A nanobody against a Shuttleworthia cofactor biosynthesis domain

A methionine on a helix, with a flexible, greasy side chain that several binder residues could reach, was the most distinctive residue of this site. It belonged to a dinitrogenase iron-molybdenum cofactor biosynthesis domain-containing protein from Shuttleworthia, and the binder was a 112-residue nanobody. All structures and binding outcomes described here were computed, and none was measured.

Target sequence: MPDRRIPMGLNYVAVTYDAGKPIPRFEKASYFNIYYVKAGKYSHGQMLSTLDIPADQLVDQLTAMRIKRVIARDFAPKSMALLRKAGIEFYGFSGGTDAAIAAYTRGELSPL

Starting nanobody: EVQLVESGGGLVQAGGSLRLSCVASGIDLEDHVLAWYRQPPGNERDWVATISDVAIVYADSVKGRFTVSRDNAKNTLYLQMNSLEPEDTATYYCWDFGENIWGQGTLVTVSS

Co-folded model of the target and the binder:
């Protein structure tokens, strides 16, 4: 495949984020932290504002960005259905954003 | 060196229209995930729209008024803004997700 430098979905993970708090529920997050994950390591790439964006638009945005994995505290049933239909794996976690992505990178989380 | 340069900002009356351009150099934009963000004075950057080879998605606040397009021959991303409101006043940035590169921004001021 050509070396186009387009970072495609399997290496990116979105994690919900509210500053100074544990990672929030998918539908209640103010931001996504976008992490790049490779070879058991991670780095923070970008933070995206998600405040007041409905769950279906959040899933559409993840799809447009080719992000295939998301971590949040938990997910409403409608959000889970949307994520499954979009082919996005989703994970629950209680704790901070760094702890969430570290646990994911170590293979300690299972998709819901 | 990869660069994105926005242009086309300016002062416009409410109800007016403006077209922003984002010209890329050092990369071809074809098949890239590209987005427009805006930063109102004194606020954080807010997502406006994302375009990829699979979808174009918009924030609710601009849906129906703003249109994103891409001209691969000119290596340029566009934002057509119609029915502008004072709340659209912001510095507008284009962003390449994969390269994690932002332009310098172009200021749009909408007067009542």
């Amino acid at each position: 495949m050509p070396d186009r430098r387009i970072p495609m979905g399997l290496n990116y993970v979105a994690v919900t984020y509210d500053a100074g708090k544990p990672i929030p529920r998918f539908e209640k997050a103010s931001y996504f932290n976008i992490y790049y994950v490779k070879a058991g390591k991670y780095s923070h790439g970008q933070m995206l504002s998600t405040l007041d964006i409905p769950a279906d638009q959040l899933v559409d945005q993840l799809t447009a960005m080719r992000i295939k994995r998301v971590i949040a505290r938990d997910f409403a049933p409608k959000s889970m259905a949307l994520l499954r239909k979009a082919g996005i794996e989703f994970y629950g976690f209680s704790g901070g954003t760094d702890a969430a992505i570290a646990a994911y990178t170590r293979g300690e989380l299972s998709p819901l | 060196e990869v660069q994105l340069v926005e242009s086309g900002g300016g002062l416009v009356q409410a109800g007016g229209s403006l077209r922003l351009s984002c010209v890329a150099s050092g990369i071809d934009l074809e098949d890239h995930v590209l987005a427009w963000y805006r930063q109102p004075p004194g606020n954080e950057r807010d997502w406006v729209a994302t375009i990829s080879d699979v979808a174009i998605v918009y924030a609710d606040s601009v849906k129906g008024r703003f249109t994103v397009s891409r001209d691969n021959a000119k290596n340029t991303l566009y934002l057509q803004m119609n029915s502008l409101e004072p709340e659209d006043t912001a510095t507008y940035y284009c962003w390449d997700f994969g390269e994690n590169i932002w332009g310098q921004g172009t200021l749009v001021t909408v007067s009542s």

Numbering ran sequentially along each chain, following no antibody scheme. In the starting model, target Met65 was surrounded by binder Val33 from CDR1 and Trp95 and Phe97 from CDR3. CDR2 covered the neighbouring target Ala64, and its Asp53 formed a salt bridge with target Arg66. The framework also took part, through Glu44, Trp47 and Asp60. Each variant was made from the parent sequence, meaning the best nanobody up to that point.

The first variant combined p.Ala55Tyr in CDR2 with p.Gly98Asp in CDR3 and was predicted to weaken binding. Binder Ala55 had rested on target Ala64, while Gly98 only grazed target Tyr12. The variant could not be placed reliably on the target, and the effects of the bulky ring and the new charge could not be separated. Neither was kept.

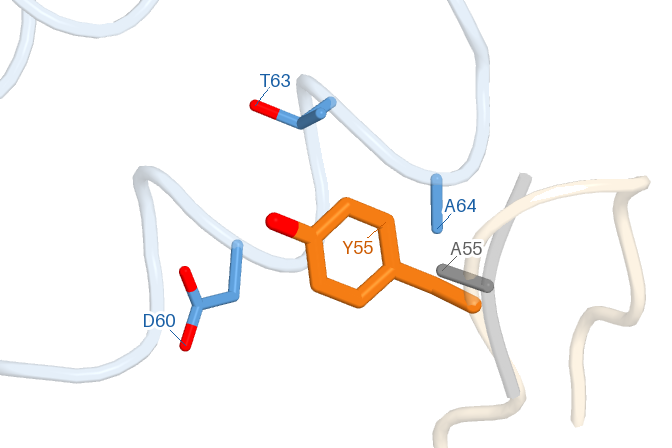
The p.Ala55Tyr mutation, with the old side chain in gray, the new one in orange, and target Asp60, Thr63 and Ala64 in blue. Only one of the repeated predictions is pictured each time, with dashes for its possible hydrogen bonds; the text counts only contacts that most of the models share.

On its own, p.Gly98Pro in CDR3 was expected to hurt. The glycine had little contact to lose beyond its brush with target Tyr12, and the proline's contacts were uncertain. Proline restricts the backbone far more than glycine, which may have suited the loop poorly in this parent sequence.

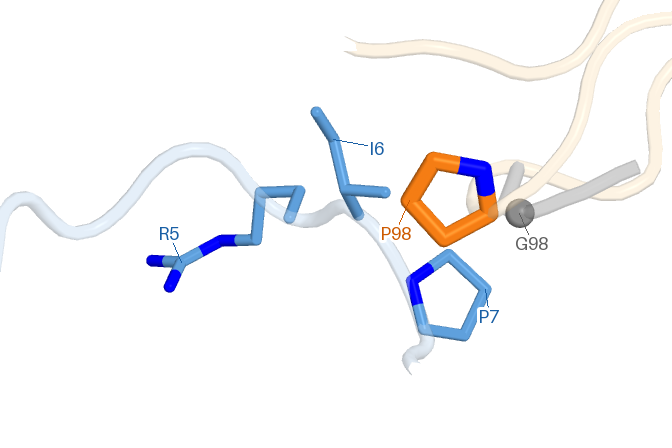
The p.Gly98Pro variant laid onto the parent's pose, near target Arg5, Ile6 and Pro7.

In CDR2, p.Val57His was predicted to weaken binding. The valine had lain against Asp60 and Ala64, a turn apart on the target helix. No dependable arrangement emerged with histidine, whose larger, polar ring perhaps did not fit so close to the helix.

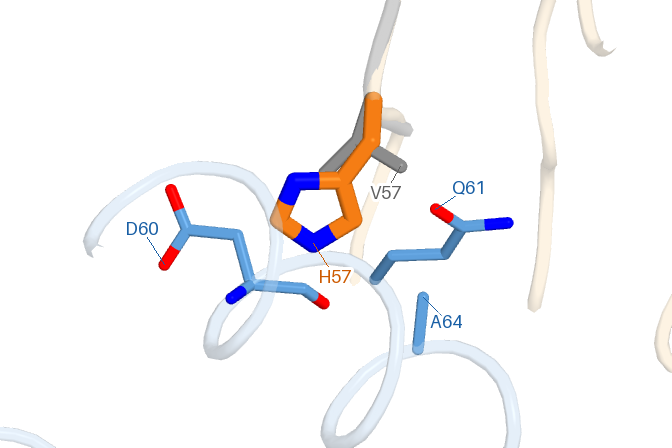
The p.Val57His variant overlaid on the parent's pose, with target Asp60, Gln61 and Ala64.

Adding a hydroxyl in CDR3, with p.Phe97Tyr, was expected to hurt. The phenylalanine had sat among target Tyr12, Ile34 and Met65, a largely hydrophobic patch. The tyrosine's position was unresolved, but a hydroxyl there could have lacked either room or a hydrogen-bond partner to replace water.

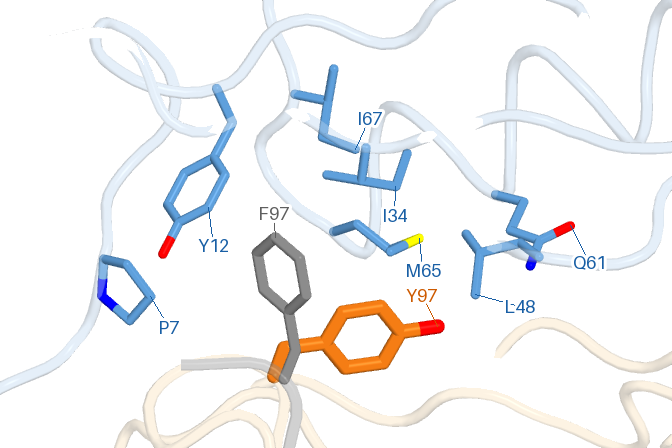
The p.Phe97Tyr variant superimposed on the parent's pose, among target residues including Tyr12, Ile34, Met65 and Ile67.

The CDR1 mutation p.Val33Pro was predicted to weaken binding. Valine had formed part of the hydrophobic collar around target Met65, and the proline gave no trustworthy complex. Losing the branched side chain and the backbone amide hydrogen may have distorted that collar.

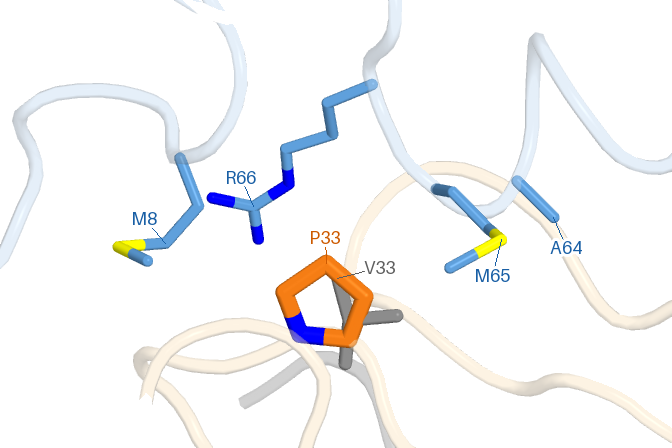
The p.Val33Pro mutation beside target Met8, Ala64, Met65 and Arg66.

Together, p.Asp53Asn in CDR2 and p.Glu99Ser in CDR3 were expected to hurt. Binder Asp53 had paired with target Arg66, whereas Glu99 had no consistent partner. Neutral asparagine cannot preserve a salt bridge, which offered a plausible reason, although the new contacts were unclear and neither mutation was tried alone.

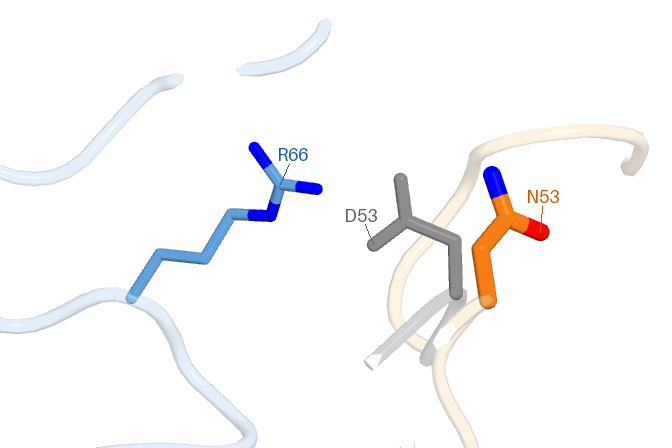
The p.Asp53Asn mutation and target Arg66, with the variant laid onto the parent's pose.

With p.His32Tyr in CDR1, binding was predicted to weaken. The histidine had made no lasting contact with the target, and the tyrosine variant had no well-defined binding mode. The contacts did not explain this result.

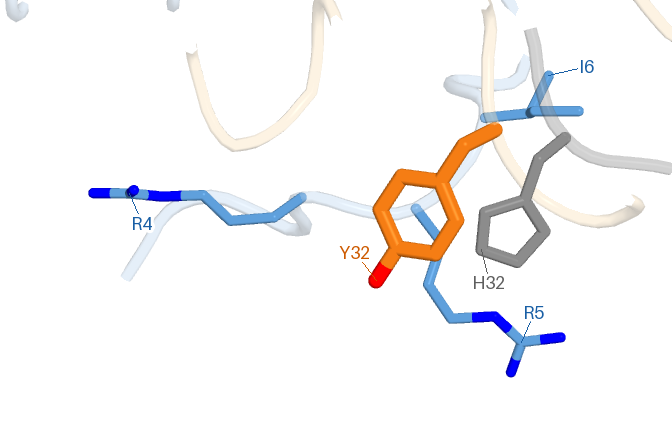
The p.His32Tyr mutation near target Arg4, Arg5 and Ile6.

A variant carrying p.Asn100Arg in CDR3 was expected to hurt binding. The asparagine had hydrogen-bonded to the backbone of Gly45, in a target strand. Where the arginine went was uncertain, but its long, charged side chain was probably a poor substitute for a short amide at that distance.

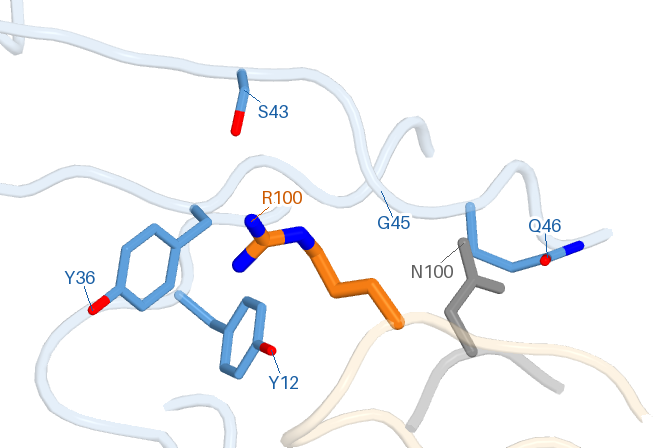
The p.Asn100Arg mutation with target Tyr12, Tyr36, Ser43, Gly45 and Gln46.

Exchanging aromatic rings in CDR3, through p.Trp95Tyr, was predicted to weaken binding. The broad indole had spanned target Gln46, Leu48 and Met65. The variant yielded no reliable interface, and tyrosine may simply have been too small to cover the same surface. The starting nanobody remained the parent sequence.

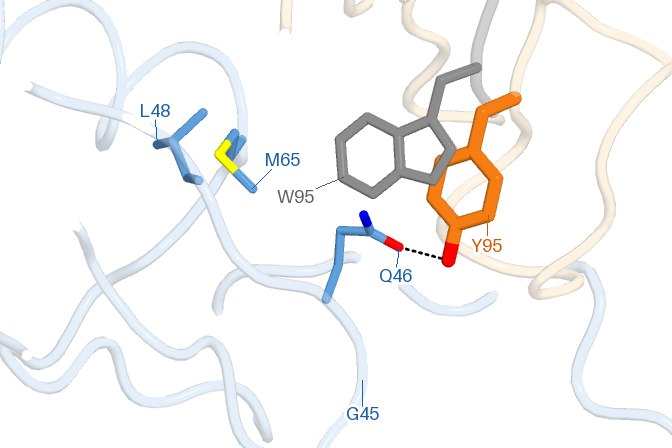
The p.Trp95Tyr mutation with target Gly45, Gln46, Leu48 and Met65.

The CDR2 mutation p.Ala55Lys was predicted to strengthen binding. Where alanine had reached only target Ala64, lysine kept that contact, extended along target Thr63 and formed a salt bridge with target Asp60. Its hydrocarbon stem and positive tip seemed well matched to a helix face with small residues beside an acid. It entered the parent sequence.

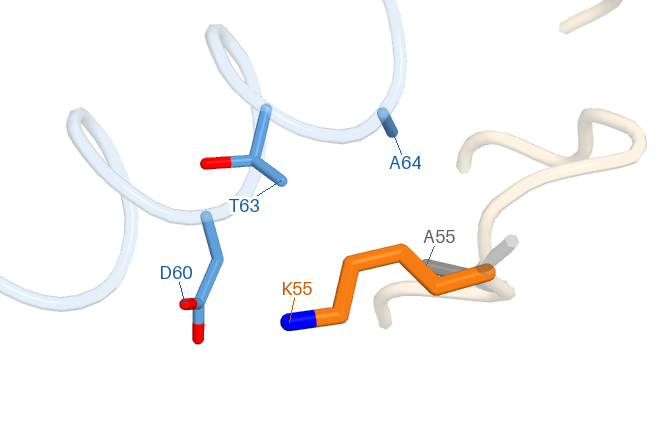
The p.Ala55Lys mutation beside target Asp60, Thr63 and Ala64.

Further along CDR2, p.Ala59Pro was expected to help and was carried forward. Alanine and proline alike only skimmed target Gln57. Elsewhere, however, binder Tyr37 gained a hydrogen bond to target Gln61, and the backbone of binder Asp60 gained one to target Gln57. The proline may have acted indirectly, holding the backbone in a useful shape.

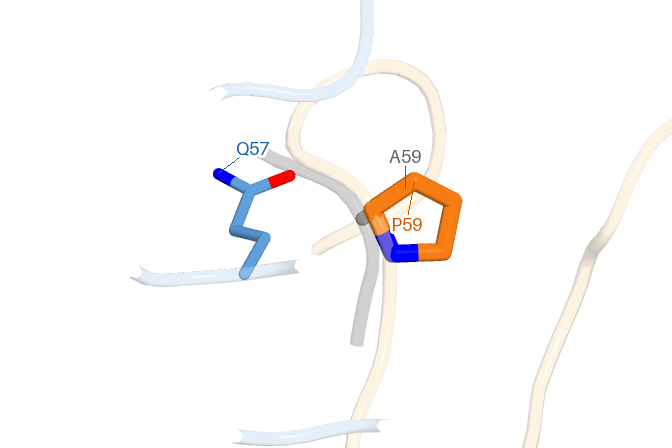
The p.Ala59Pro mutation next to target Gln57.

Reversing a charge in CDR1, with p.Asp31Lys, was predicted to weaken binding greatly. The aspartate had no regular target partner, and the lysine variant could not be positioned with confidence, so direct contacts gave no explanation. Repulsion from the arginines in the target's loops was one possibility.

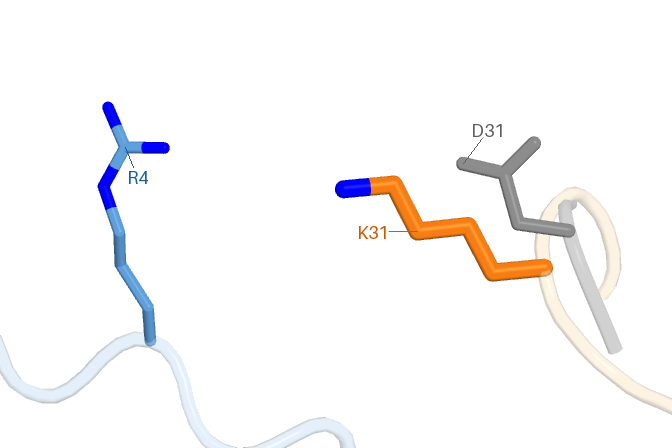
The p.Asp31Lys mutation near target Arg4.

In CDR3, p.Phe97Met was predicted to strengthen binding greatly. In the parent sequence, the phenylalanine had touched target Tyr12, Ile34, Gln46, Met65 and Ile67, with its backbone hydrogen-bonded to Gln46. Methionine retained Tyr12, Met65 and Ile67, and its backbone bonded to target Tyr36 instead. Binder Asn100 also settled against Tyr36, while framework Trp102 took up target Gln46 through packing and a hydrogen bond. A flexible, nonpolar chain perhaps fitted this patch better than either ring tried there, letting its neighbours close in. The mutation was kept.

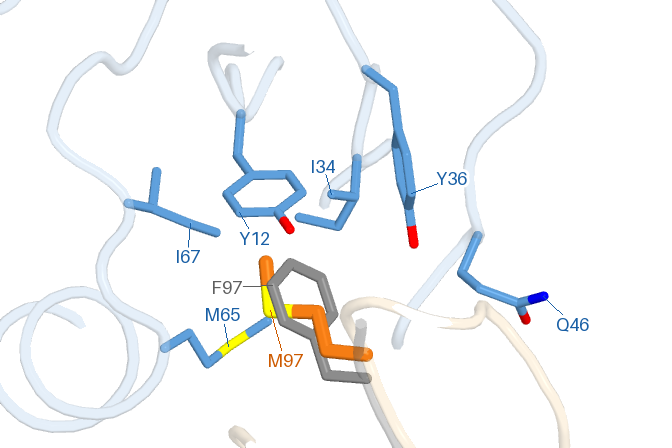
The p.Phe97Met mutation among target Tyr12, Ile34, Tyr36, Gln46, Met65 and Ile67.

Tried on this new parent sequence, p.Asp31Lys was expected to hurt badly. The backbone of binder Asp31 had by then acquired a hydrogen bond to target Arg66, while the lysine's contacts could not be established. Since the mutation had also fared poorly without that bond, charge or CDR1 shape seemed the likelier cause.

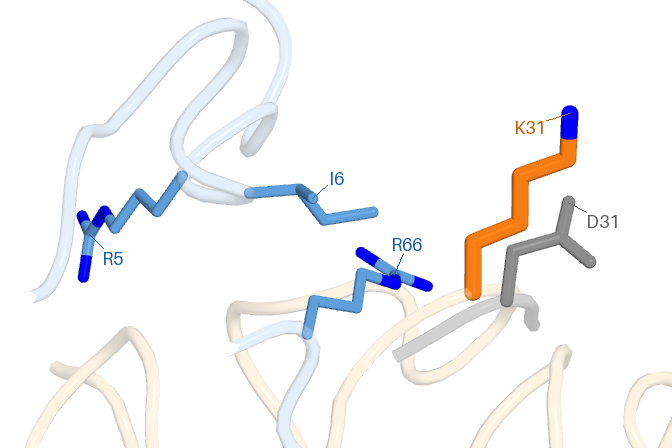
The p.Asp31Lys mutation with target Arg5, Ile6 and Arg66.

For p.Val33Thr in CDR1, binding was predicted to weaken sharply. Valine had been nestled against target Met65 and Arg66, and no convincing pose was found with threonine. The two residues have nearly the same shape, so the result suggested that a hydroxyl was unwelcome in place of a methyl beside the methionine.

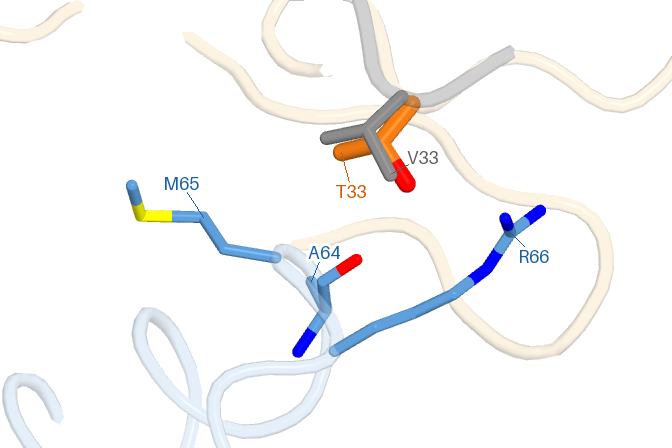
The p.Val33Thr variant overlaid on the parent's pose, with target Ala64, Met65 and Arg66.

Together, p.Val57Ala in CDR2 and p.Gly98Pro in CDR3 were expected to help, and both joined the parent sequence. Alanine kept the valine's contact with target Asp60 but not with Ala64. Proline grazed target Ile6 and Tyr12, where glycine had grazed Tyr12 and Tyr36. Binder Thr50 gained packing against target Met65, as did binder Ser52 against target Arg66, while binder Lys55 traded its salt bridge with target Asp60 for packing. The backbone hydrogen bonds from binder Asp31 to target Arg66 and from binder Met97 to target Tyr36 were lost. A smaller residue 57 may have let CDR2 settle closer, or Met97 may have changed what CDR3 tolerated. Neither mutation could take the credit, since the proline had been tried alone only in a different background.

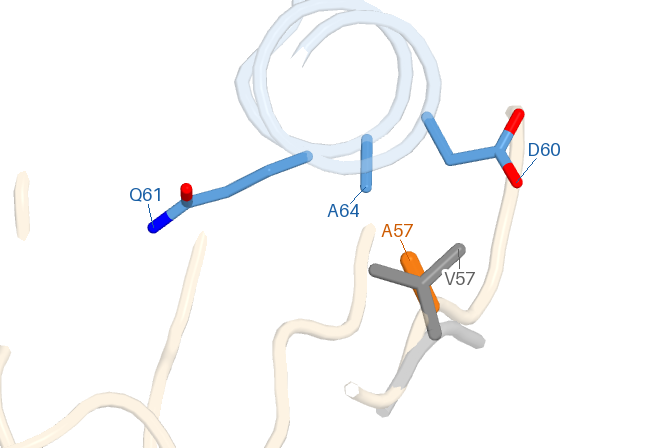
The p.Val57Ala mutation beside target Asp60, Gln61 and Ala64.

The CDR1 mutation p.Val33Trp was predicted to weaken binding severely and was not kept. Valine had still been lodged against target Met65 and Arg66, whereas the tryptophan variant had no credible placement. The indole was probably too large, which, alongside the proline and threonine results, pointed to a need for valine's particular shape and nonpolar character.

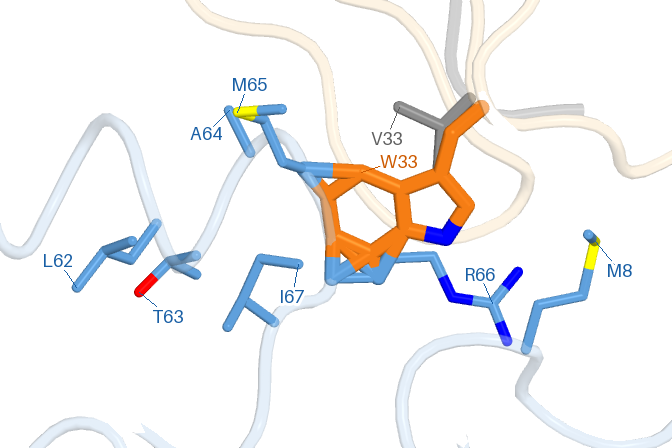
The p.Val33Trp mutation among target residues including Ala64, Met65, Arg66 and Ile67.

The best design overall carried p.Ala55Lys, p.Val57Ala, p.Ala59Pro, p.Phe97Met and p.Gly98Pro. It was predicted to bind far more strongly than the starting nanobody, and its interface was modelled with confidence.

Final nanobody: EVQLVESGGGLVQAGGSLRLSCVASGIDLEDHVLAWYRQPPGNERDWVATISDVKIAYPDSVKGRFTVSRDNAKNTLYLQMNSLEPEDTATYYCWDMPENIWGQGTLVTVSS

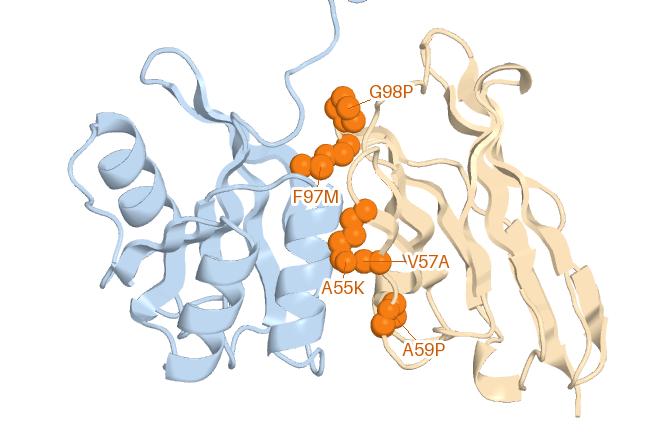
The whole final complex, with the target in pale blue, the binder in pale orange, and the side chains that differ from the start as orange spheres.

The predictions favored a binder that enclosed target Met65 in closely fitted, largely nonpolar side chains. That meant a compact valine at binder position 33, a broad tryptophan at 95 and a flexible methionine at 97, with Thr50 alongside. Against the target helix, they favored a long lysine at 55, although its salt bridge did not persist, and a proline at 59. Ala57 and Pro98 were supported only as a pair.

Around this core, the final model relied on matched polar groups. Binder Asp53 and Glu99 formed salt bridges with target Arg66 and Arg4, respectively, and the short side chains of binder Ser52 and Asn100 bonded to the target backbone at Ala64 and Gly45. Framework Tyr37, Glu44, Asp60 and Trp102 hydrogen-bonded to target Gln61, Tyr31, Gln57 and Gln46, in that order, and binder Trp47 lay against Gln61, though none of these framework positions was varied.

The predictions argued most strongly against lysine at binder position 31 and against a polar or bulky residue at 33. They also disfavored proline at 33, tyrosine at 32, 95 or 97, histidine at 57, arginine at 100, Tyr55 paired with Asp98, and the joint removal of the acids at 53 and 99.